Side-chain replacements in a minibinder against a Rhodoblastus response regulator

The target, a response regulator from Rhodoblastus: MARRLLVVDDDPILAFLVAEWLMEIGCEVVGPARSVSAALELVEREGEALDGALLDVALDGEDSYPIADALALYGIPYAFVTGHGIGALAPGYRDAPALTKPFQFEDLQRTIDGLIALRGREKAE

The starting design, a 67-residue minibinder: NESEARRRRKREVFQELKKAYSPETQAREDRELAEAGGEEGAAEIRRRYRQERTKAMMKLRDAVAAQ

A model of the two together, with the target as the first chain:
């Protein structure tokens, strides 16, 4: 079954590009969601059916940390997408994988491969 | 049993988080900001809603740590 990846990003151009690349990798895309509220609805609806998530750090005046916390509650691995590198992440979130903008298809693929590996480990345990 | 209690707690903290970030909570915050008497009043309103959101996030993080 195809892996299901939540995408949270309020930039419609980047969200479209990421969705296209995820489908090229063979993933199903959940979303894209453009707000914390919309993303939390999707996390609730999908639950453990999500295999991973990509979270832009900034969402039009909000940050995505509550989404990350919700995903952690359900054991769903995630990565941040950021323009400022890992050092700009809040202290409690700096161990999370991060994809620094700008990035290439291969950077996204490596990130997704890592999330899939983490998801497989959690399910086996 | 303890497994059911843990699942119930997860649902509870998730619903608190959803409420803190809900469109309804945002609308209430917006209404209070529209009535604020100056920047100090607005800043206090924003601080109170930020604190409620942080509280919901911390409860959720505590539930994660207990897993």

The site lies mostly on target helices. It combines nonpolar and aromatic residues (V36, L40, V43, Y65, P66, A70, A72, L73, Y74) with polar S37 and acidic E41, E44 and D69, while a loop adds G92 and Y93. The binder meets it with K10, V13, F14, Q15, L17, K18 and Y21 from helix 1, and M57, L60, R61 and V64 from helix 3.

All structures and outcomes here are computed predictions, not laboratory measurements. Each trial makes one replacement in the parent sequence, the best binder so far, and is judged against it. A replacement is carried forward only if predicted affinity increases.

1. Q: What follows from K to L at position 18, in binder helix 1? A: Predicted affinity decreases. The lysine forms salt bridges with target E41 and E44, which uncharged leucine cannot do. That loss is a plausible cause, although the variant cannot be placed on the target with confidence.

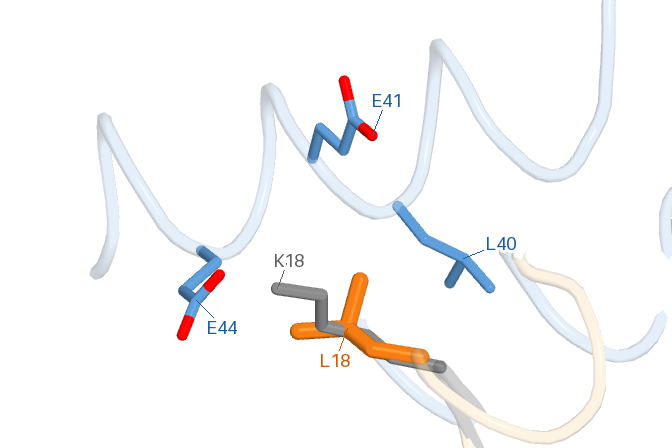
K to L at position 18 near target L40, E41 and E44, with the old side chain gray, the new one orange and target residues blue. Only one of the repeated predictions is pictured each time, with dashes for its possible hydrogen bonds; a bond that most other predictions lack is treated as absent in the text.

2. Q: How does R to P at position 61, in helix 3, fare? A: Predicted affinity decreases sharply. The arginine rests against target D69, whereas the variant has no reliably modelled placement. Proline lacks the backbone amide hydrogen that helices use for hydrogen bonding, so it may distort helix 3.

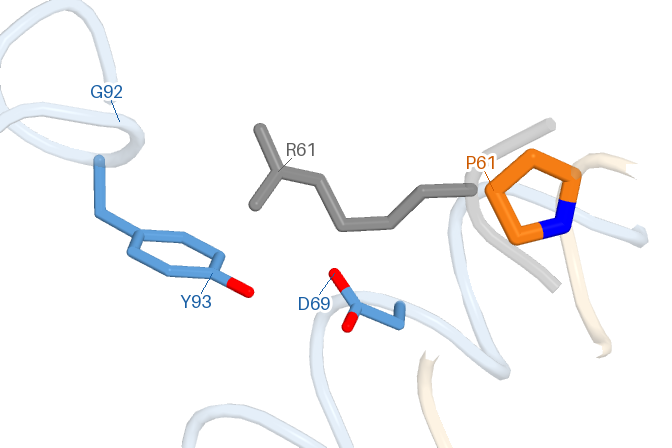
R to P at position 61, with target D69, G92 and Y93.

3. Q: What does L to W at position 60, also in helix 3, do? A: It brings a large decrease in predicted affinity. The leucine fits against target D69, A70 and L73. How the variant sits is uncertain, but tryptophan's double ring is probably too bulky for this space.

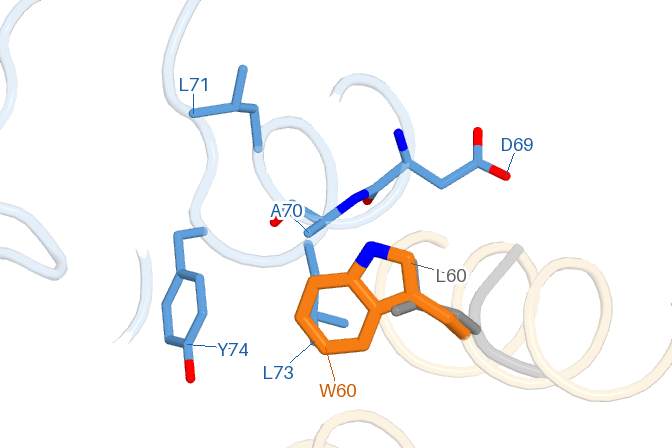
L to W at position 60, overlaid on the parent's pose, with target D69, A70, L73 and Y74.

4. Q: What comes of M to R at position 57, in helix 3? A: Predicted affinity increases greatly, and this variant becomes the parent sequence. Arginine keeps methionine's packing against target Y65 and P66, and adds a salt bridge to D69 and a hydrogen bond to Y93. Its long stem seems to stand in for methionine while its tip reaches polar partners.

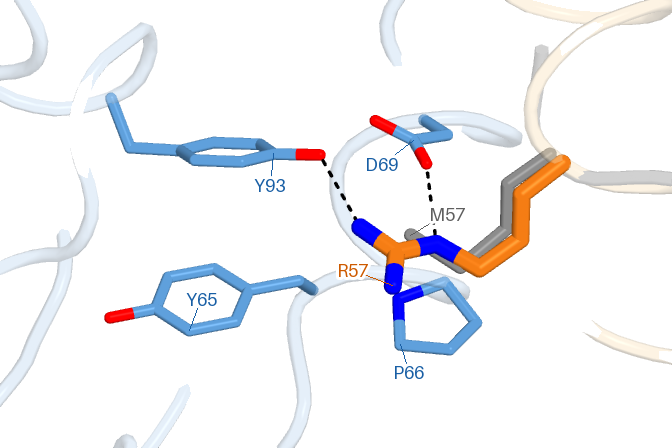
M to R at position 57, with target Y65, P66, D69 and Y93.

5. Q: What is the effect of F to W at position 14, in helix 1? A: Predicted affinity decreases steeply. Phenylalanine nestles among target L40, V43, E44, A70, L73 and Y74. Tryptophan gains a hydrogen bond to E44 but loses L73, while binder V13 and L17 lose their packing on target L73 and P66, respectively. The larger ring may push helix 1 out of position.

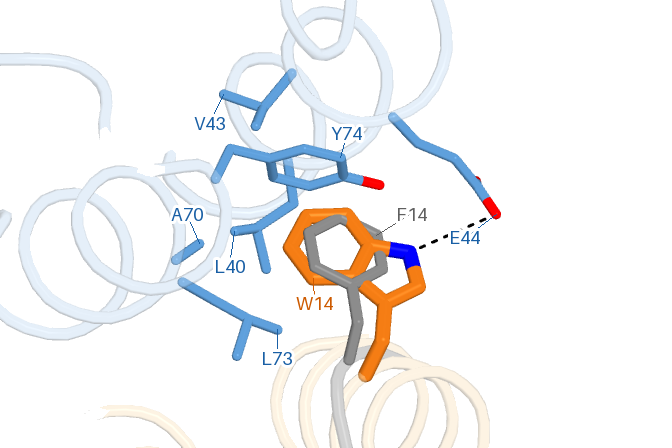
F to W at position 14, among target L40, V43, E44, A70, L73 and Y74.

6. Q: What happens with R to I at position 57? A: A large decrease in predicted affinity follows. Isoleucine still touches target P66 but gives up Y65, D69 and Y93. Short, branched and nonpolar, it cannot reproduce arginine's polar bonds, which probably accounts for the drop.

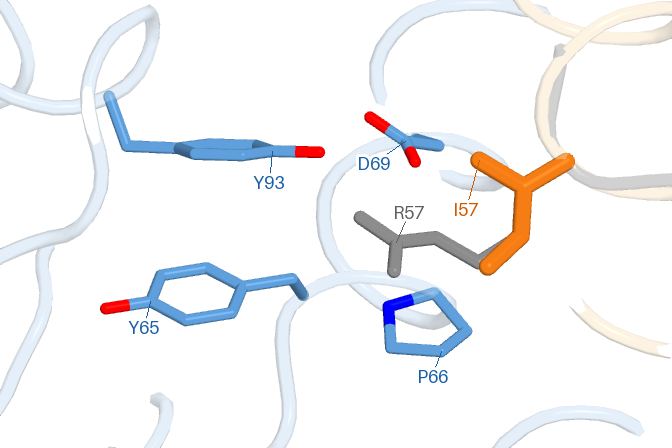
R to I at position 57, with target Y65, P66, D69 and Y93.

7. Q: How does R to K at position 57 compare with the parent sequence? A: Predicted affinity decreases greatly. Lysine keeps the positive charge, yet of arginine's target partners it retains only P66. Charge alone appears insufficient, perhaps because a single amino group cannot span D69 and Y93 as arginine's broad tip does.

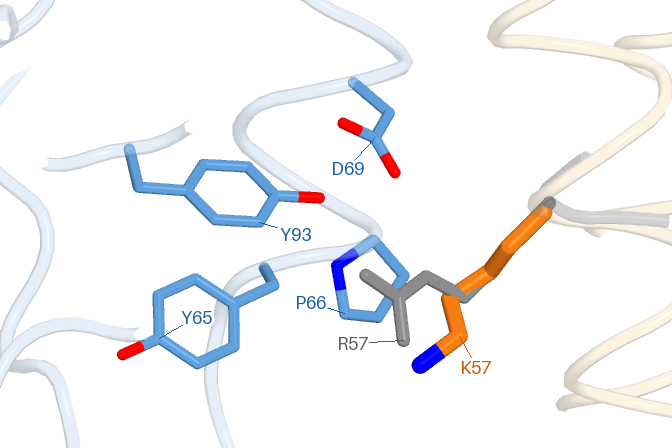
R to K at position 57, with target Y65, P66, D69 and Y93.

8. Q: What results from Y to I at position 21, in helix 1? A: The result is a large decrease in predicted affinity. Tyrosine lies against target V36 and P66, whereas isoleucine meets V36 and L40. Binder V13 and L17 also lose their contacts with target L73 and P66. Binder Q67 gains packing on target L73 and a hydrogen bond to the A72 backbone, but these apparently cannot make up for the ring's reach.

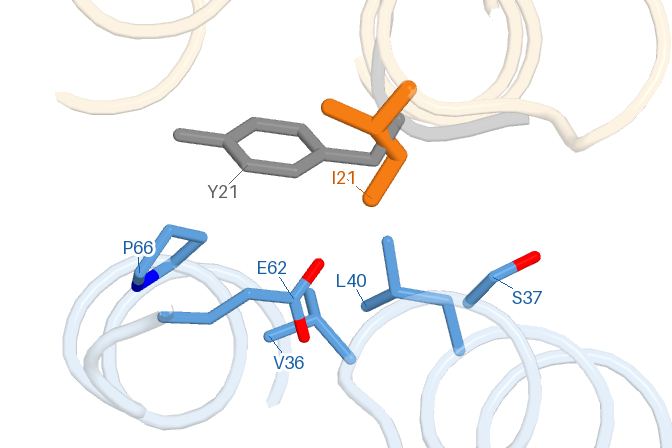
Y to I at position 21, with target V36, S37, L40 and P66.

9. Q: What does Q to H at position 15, in helix 1, do? A: Predicted affinity stays about the same. Glutamine hydrogen-bonds to target E44, while histidine finds no lasting partner, and binder L17 slips off target P66. Neither lost contact seems essential.

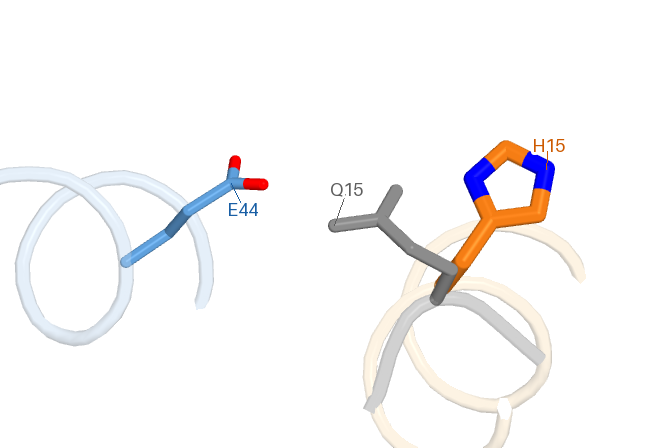
Q to H at position 15, with target E44.

10. Q: What follows from R to Q at position 57? A: Predicted affinity is essentially unchanged, so the parent sequence keeps arginine. Glutamine loses target Y65 but still packs against P66, and it hydrogen-bonds to both D69 and Y93. Since methionine, isoleucine and lysine all miss those two partners, polar bonding appears to matter more here than charge.

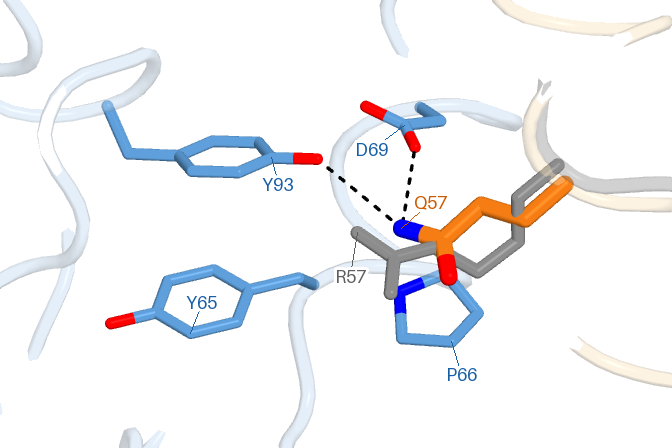
R to Q at position 57, with target Y65, P66, D69 and Y93.

11. Q: How does R to M at position 61 fare? A: Predicted affinity holds roughly steady. In the current parent sequence, binder R61 packs against target D69, forms a salt bridge with it and hydrogen-bonds to Y93. Methionine keeps only the packing, and binder L17 loses target P66. The polar bonds look dispensable, possibly because binder R57 engages the same partners.

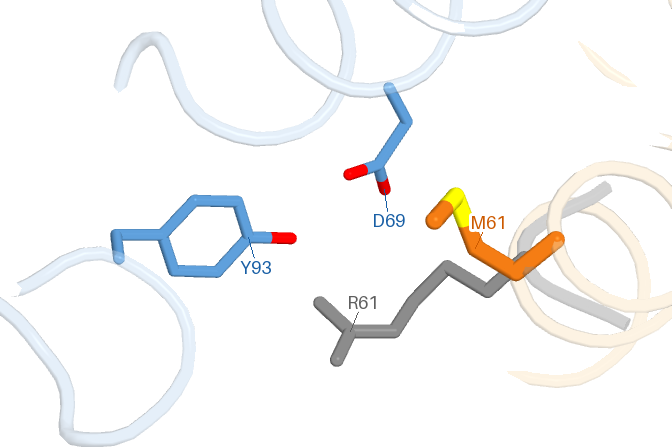
R to M at position 61, with target D69 and Y93.

12. Q: What comes of P to S at position 23, in helix 2? A: There is little change in predicted affinity. Proline and serine each only graze target S37, which suggests that this position at the edge of the interface contributes little.

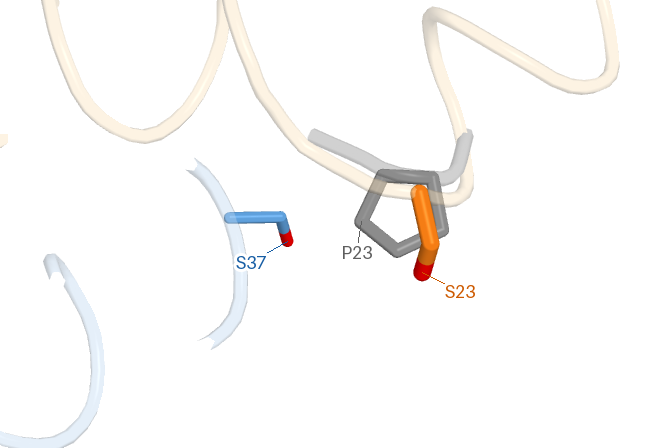
P to S at position 23, with target S37.

13. Q: What happens with L to K at position 60? A: Predicted affinity decreases sharply. Leucine sits against target D69, A70 and L73, while no dependable arrangement emerges for the lysine variant. Despite the nearby acid, burying a long, charged side chain beside A70 and L73 is probably costly.

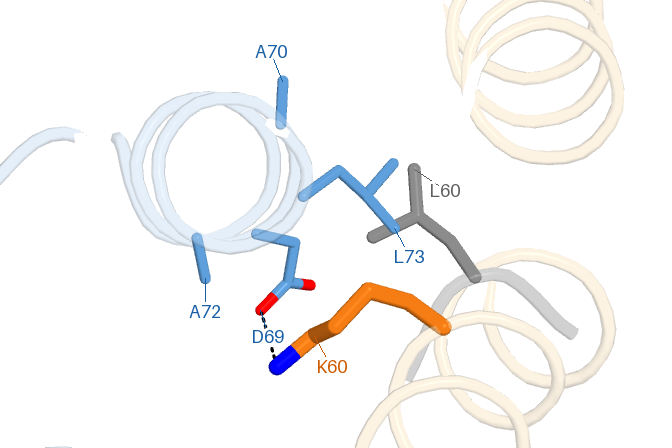
L to K at position 60, with target D69, A70, A72 and L73.

14. Q: What is the effect of F to V at position 14? A: Predicted affinity decreases by a wide margin. Valine reaches target E44 and Y74 but loses L40, V43, A70 and L73, and binder V13 also leaves L73. Binder K10 gains a salt bridge to target E48, and binder K18 gains packing on target E41. These seem poor compensation for the nonpolar surface that the ring covers.

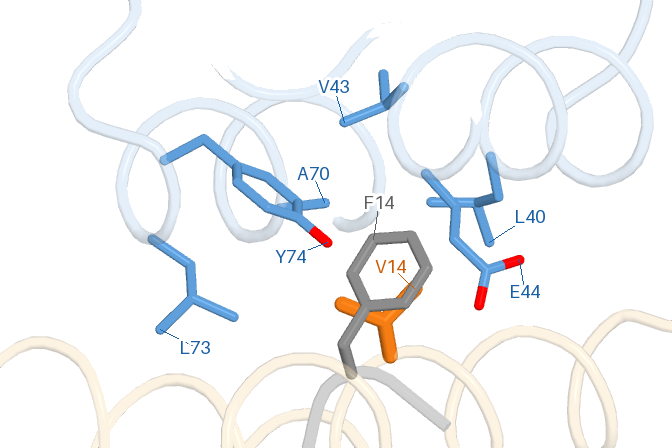
F to V at position 14, among target L40, V43, E44, A70, L73 and Y74.

15. Q: What results from L to I at position 17, in helix 1? A: Predicted affinity remains about level. Both isomers lie against target L40 and P66. Elsewhere, binder R57 trades its bonds to target D69 and Y93 for a salt bridge to D63, and binder V13 loses target L73. Binder L60 and V64 gain packing on target P66 and D69, respectively, so gains and losses may cancel.

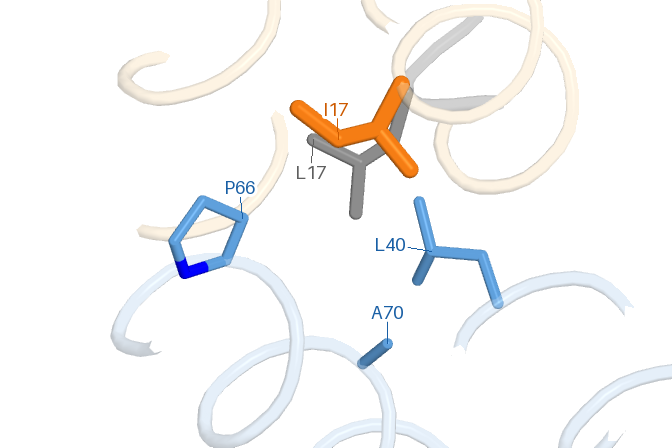
L to I at position 17, with target L40, P66 and A70.

16. Q: What does L to V at position 60 do? A: Predicted affinity increases, and V60 joins R57 in the parent sequence. Valine keeps leucine's contacts with target D69 and L73 but drops A70, so the contacts alone do not explain the gain. Given the tryptophan and lysine results, a compact nonpolar side chain may let helix 3 settle more comfortably.

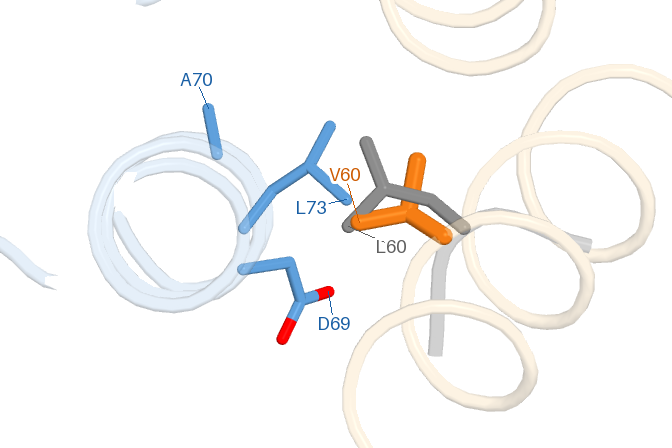
L to V at position 60, with target D69, A70 and L73.

17. Q: How does R to Y at position 61 fare? A: It decreases predicted affinity. Arginine's contacts with target D69 and Y93 vanish and tyrosine makes no persistent ones, although binder R57 gains packing on target Y65. Since methionine is tolerated in the earlier parent sequence, losing the packing on D69 may matter more than losing the charge.

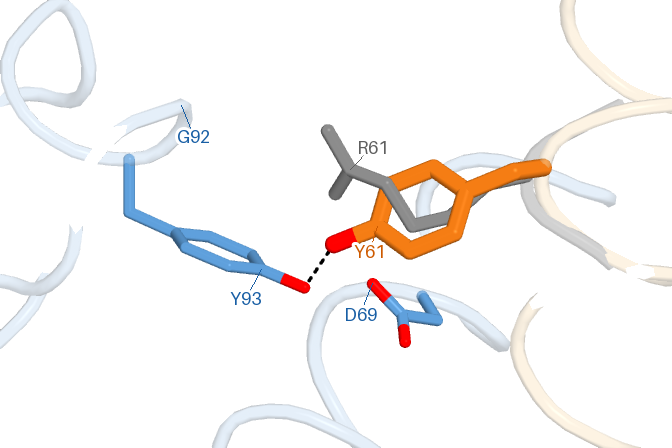
R to Y at position 61, with target D69, G92 and Y93.

18. Q: What follows from K to G at position 18? A: Predicted affinity decreases. Lysine lies along target L40 and E44 and forms salt bridges with E41 and E44, whereas glycine merely brushes L40. Binder Q15 also loses its hydrogen bond to target E44. The missing charge pairs probably contribute, as may glycine's tendency to loosen helices.

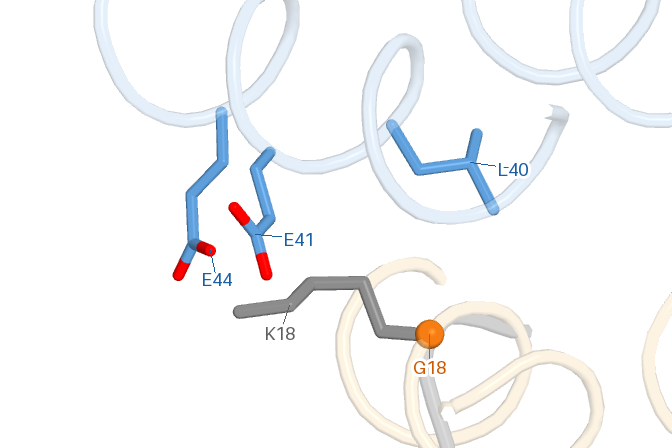
K to G at position 18, with target L40, E41 and E44.

19. Q: What comes of K to N at position 18? A: There is a large decrease in predicted affinity. Asparagine offers a hydrogen bond to target E44 in place of lysine's packing and its salt bridges to E41 and E44. Like leucine and glycine, it lacks the charge that seems to suit these acids, though the contacts do not explain why it costs more than glycine.

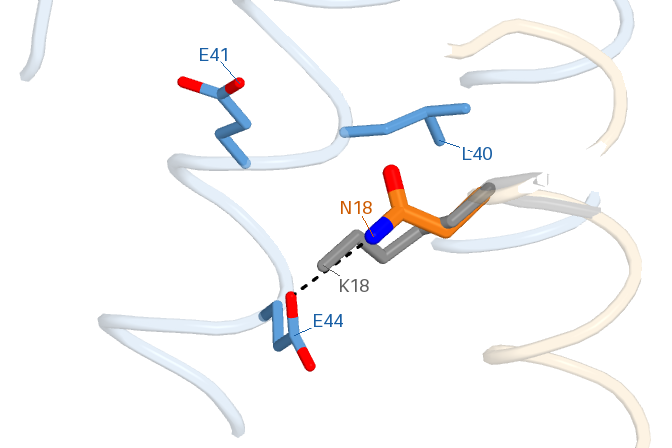
K to N at position 18, with target L40, E41 and E44.

The best design overall comes from trial 16 and carries M to R at position 57 and L to V at position 60. Its predicted affinity is far higher than that of the starting design, and its interface is modelled with confidence.

Its sequence: NESEARRRRKREVFQELKKAYSPETQAREDRELAEAGGEEGAAEIRRRYRQERTKARMKVRDAVAAQ

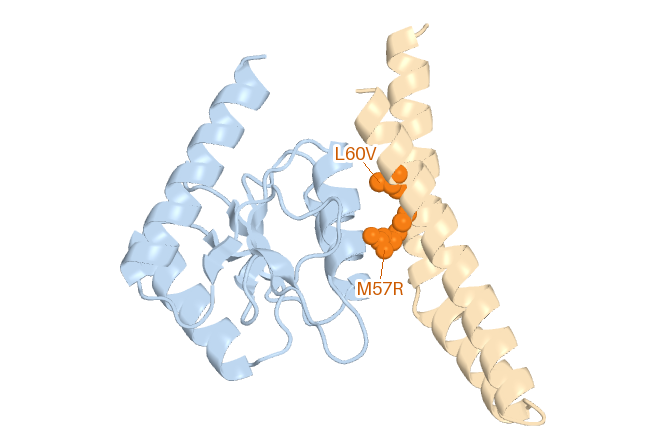
The final complex, with the target pale blue, the binder pale orange and the changed binder side chains, R57 and V60, as orange spheres.

On binder helix 1, the predictions favor phenylalanine at position 14 for the largely nonpolar patch around target L40, V43, A70, L73 and Y74, where both larger tryptophan and smaller valine fare much worse. They prefer tyrosine to isoleucine at position 21, spanning target V36 and P66, and lysine to every uncharged residue tried at position 18, facing target E41 and E44. Position 17 accepts leucine or isoleucine, and positions 15 and 23 tolerate the one replacement tried at each.

On helix 3, the predictions favor arginine or glutamine at position 57, each able to bond with both target D69 and Y93, and compact, nonpolar valine at position 60. Position 61 suits a long, flexible side chain that lies against target D69, such as arginine or methionine. The choices they discourage are methionine, isoleucine or lysine at position 57, tryptophan or lysine at position 60, and tyrosine or, above all, proline at position 61.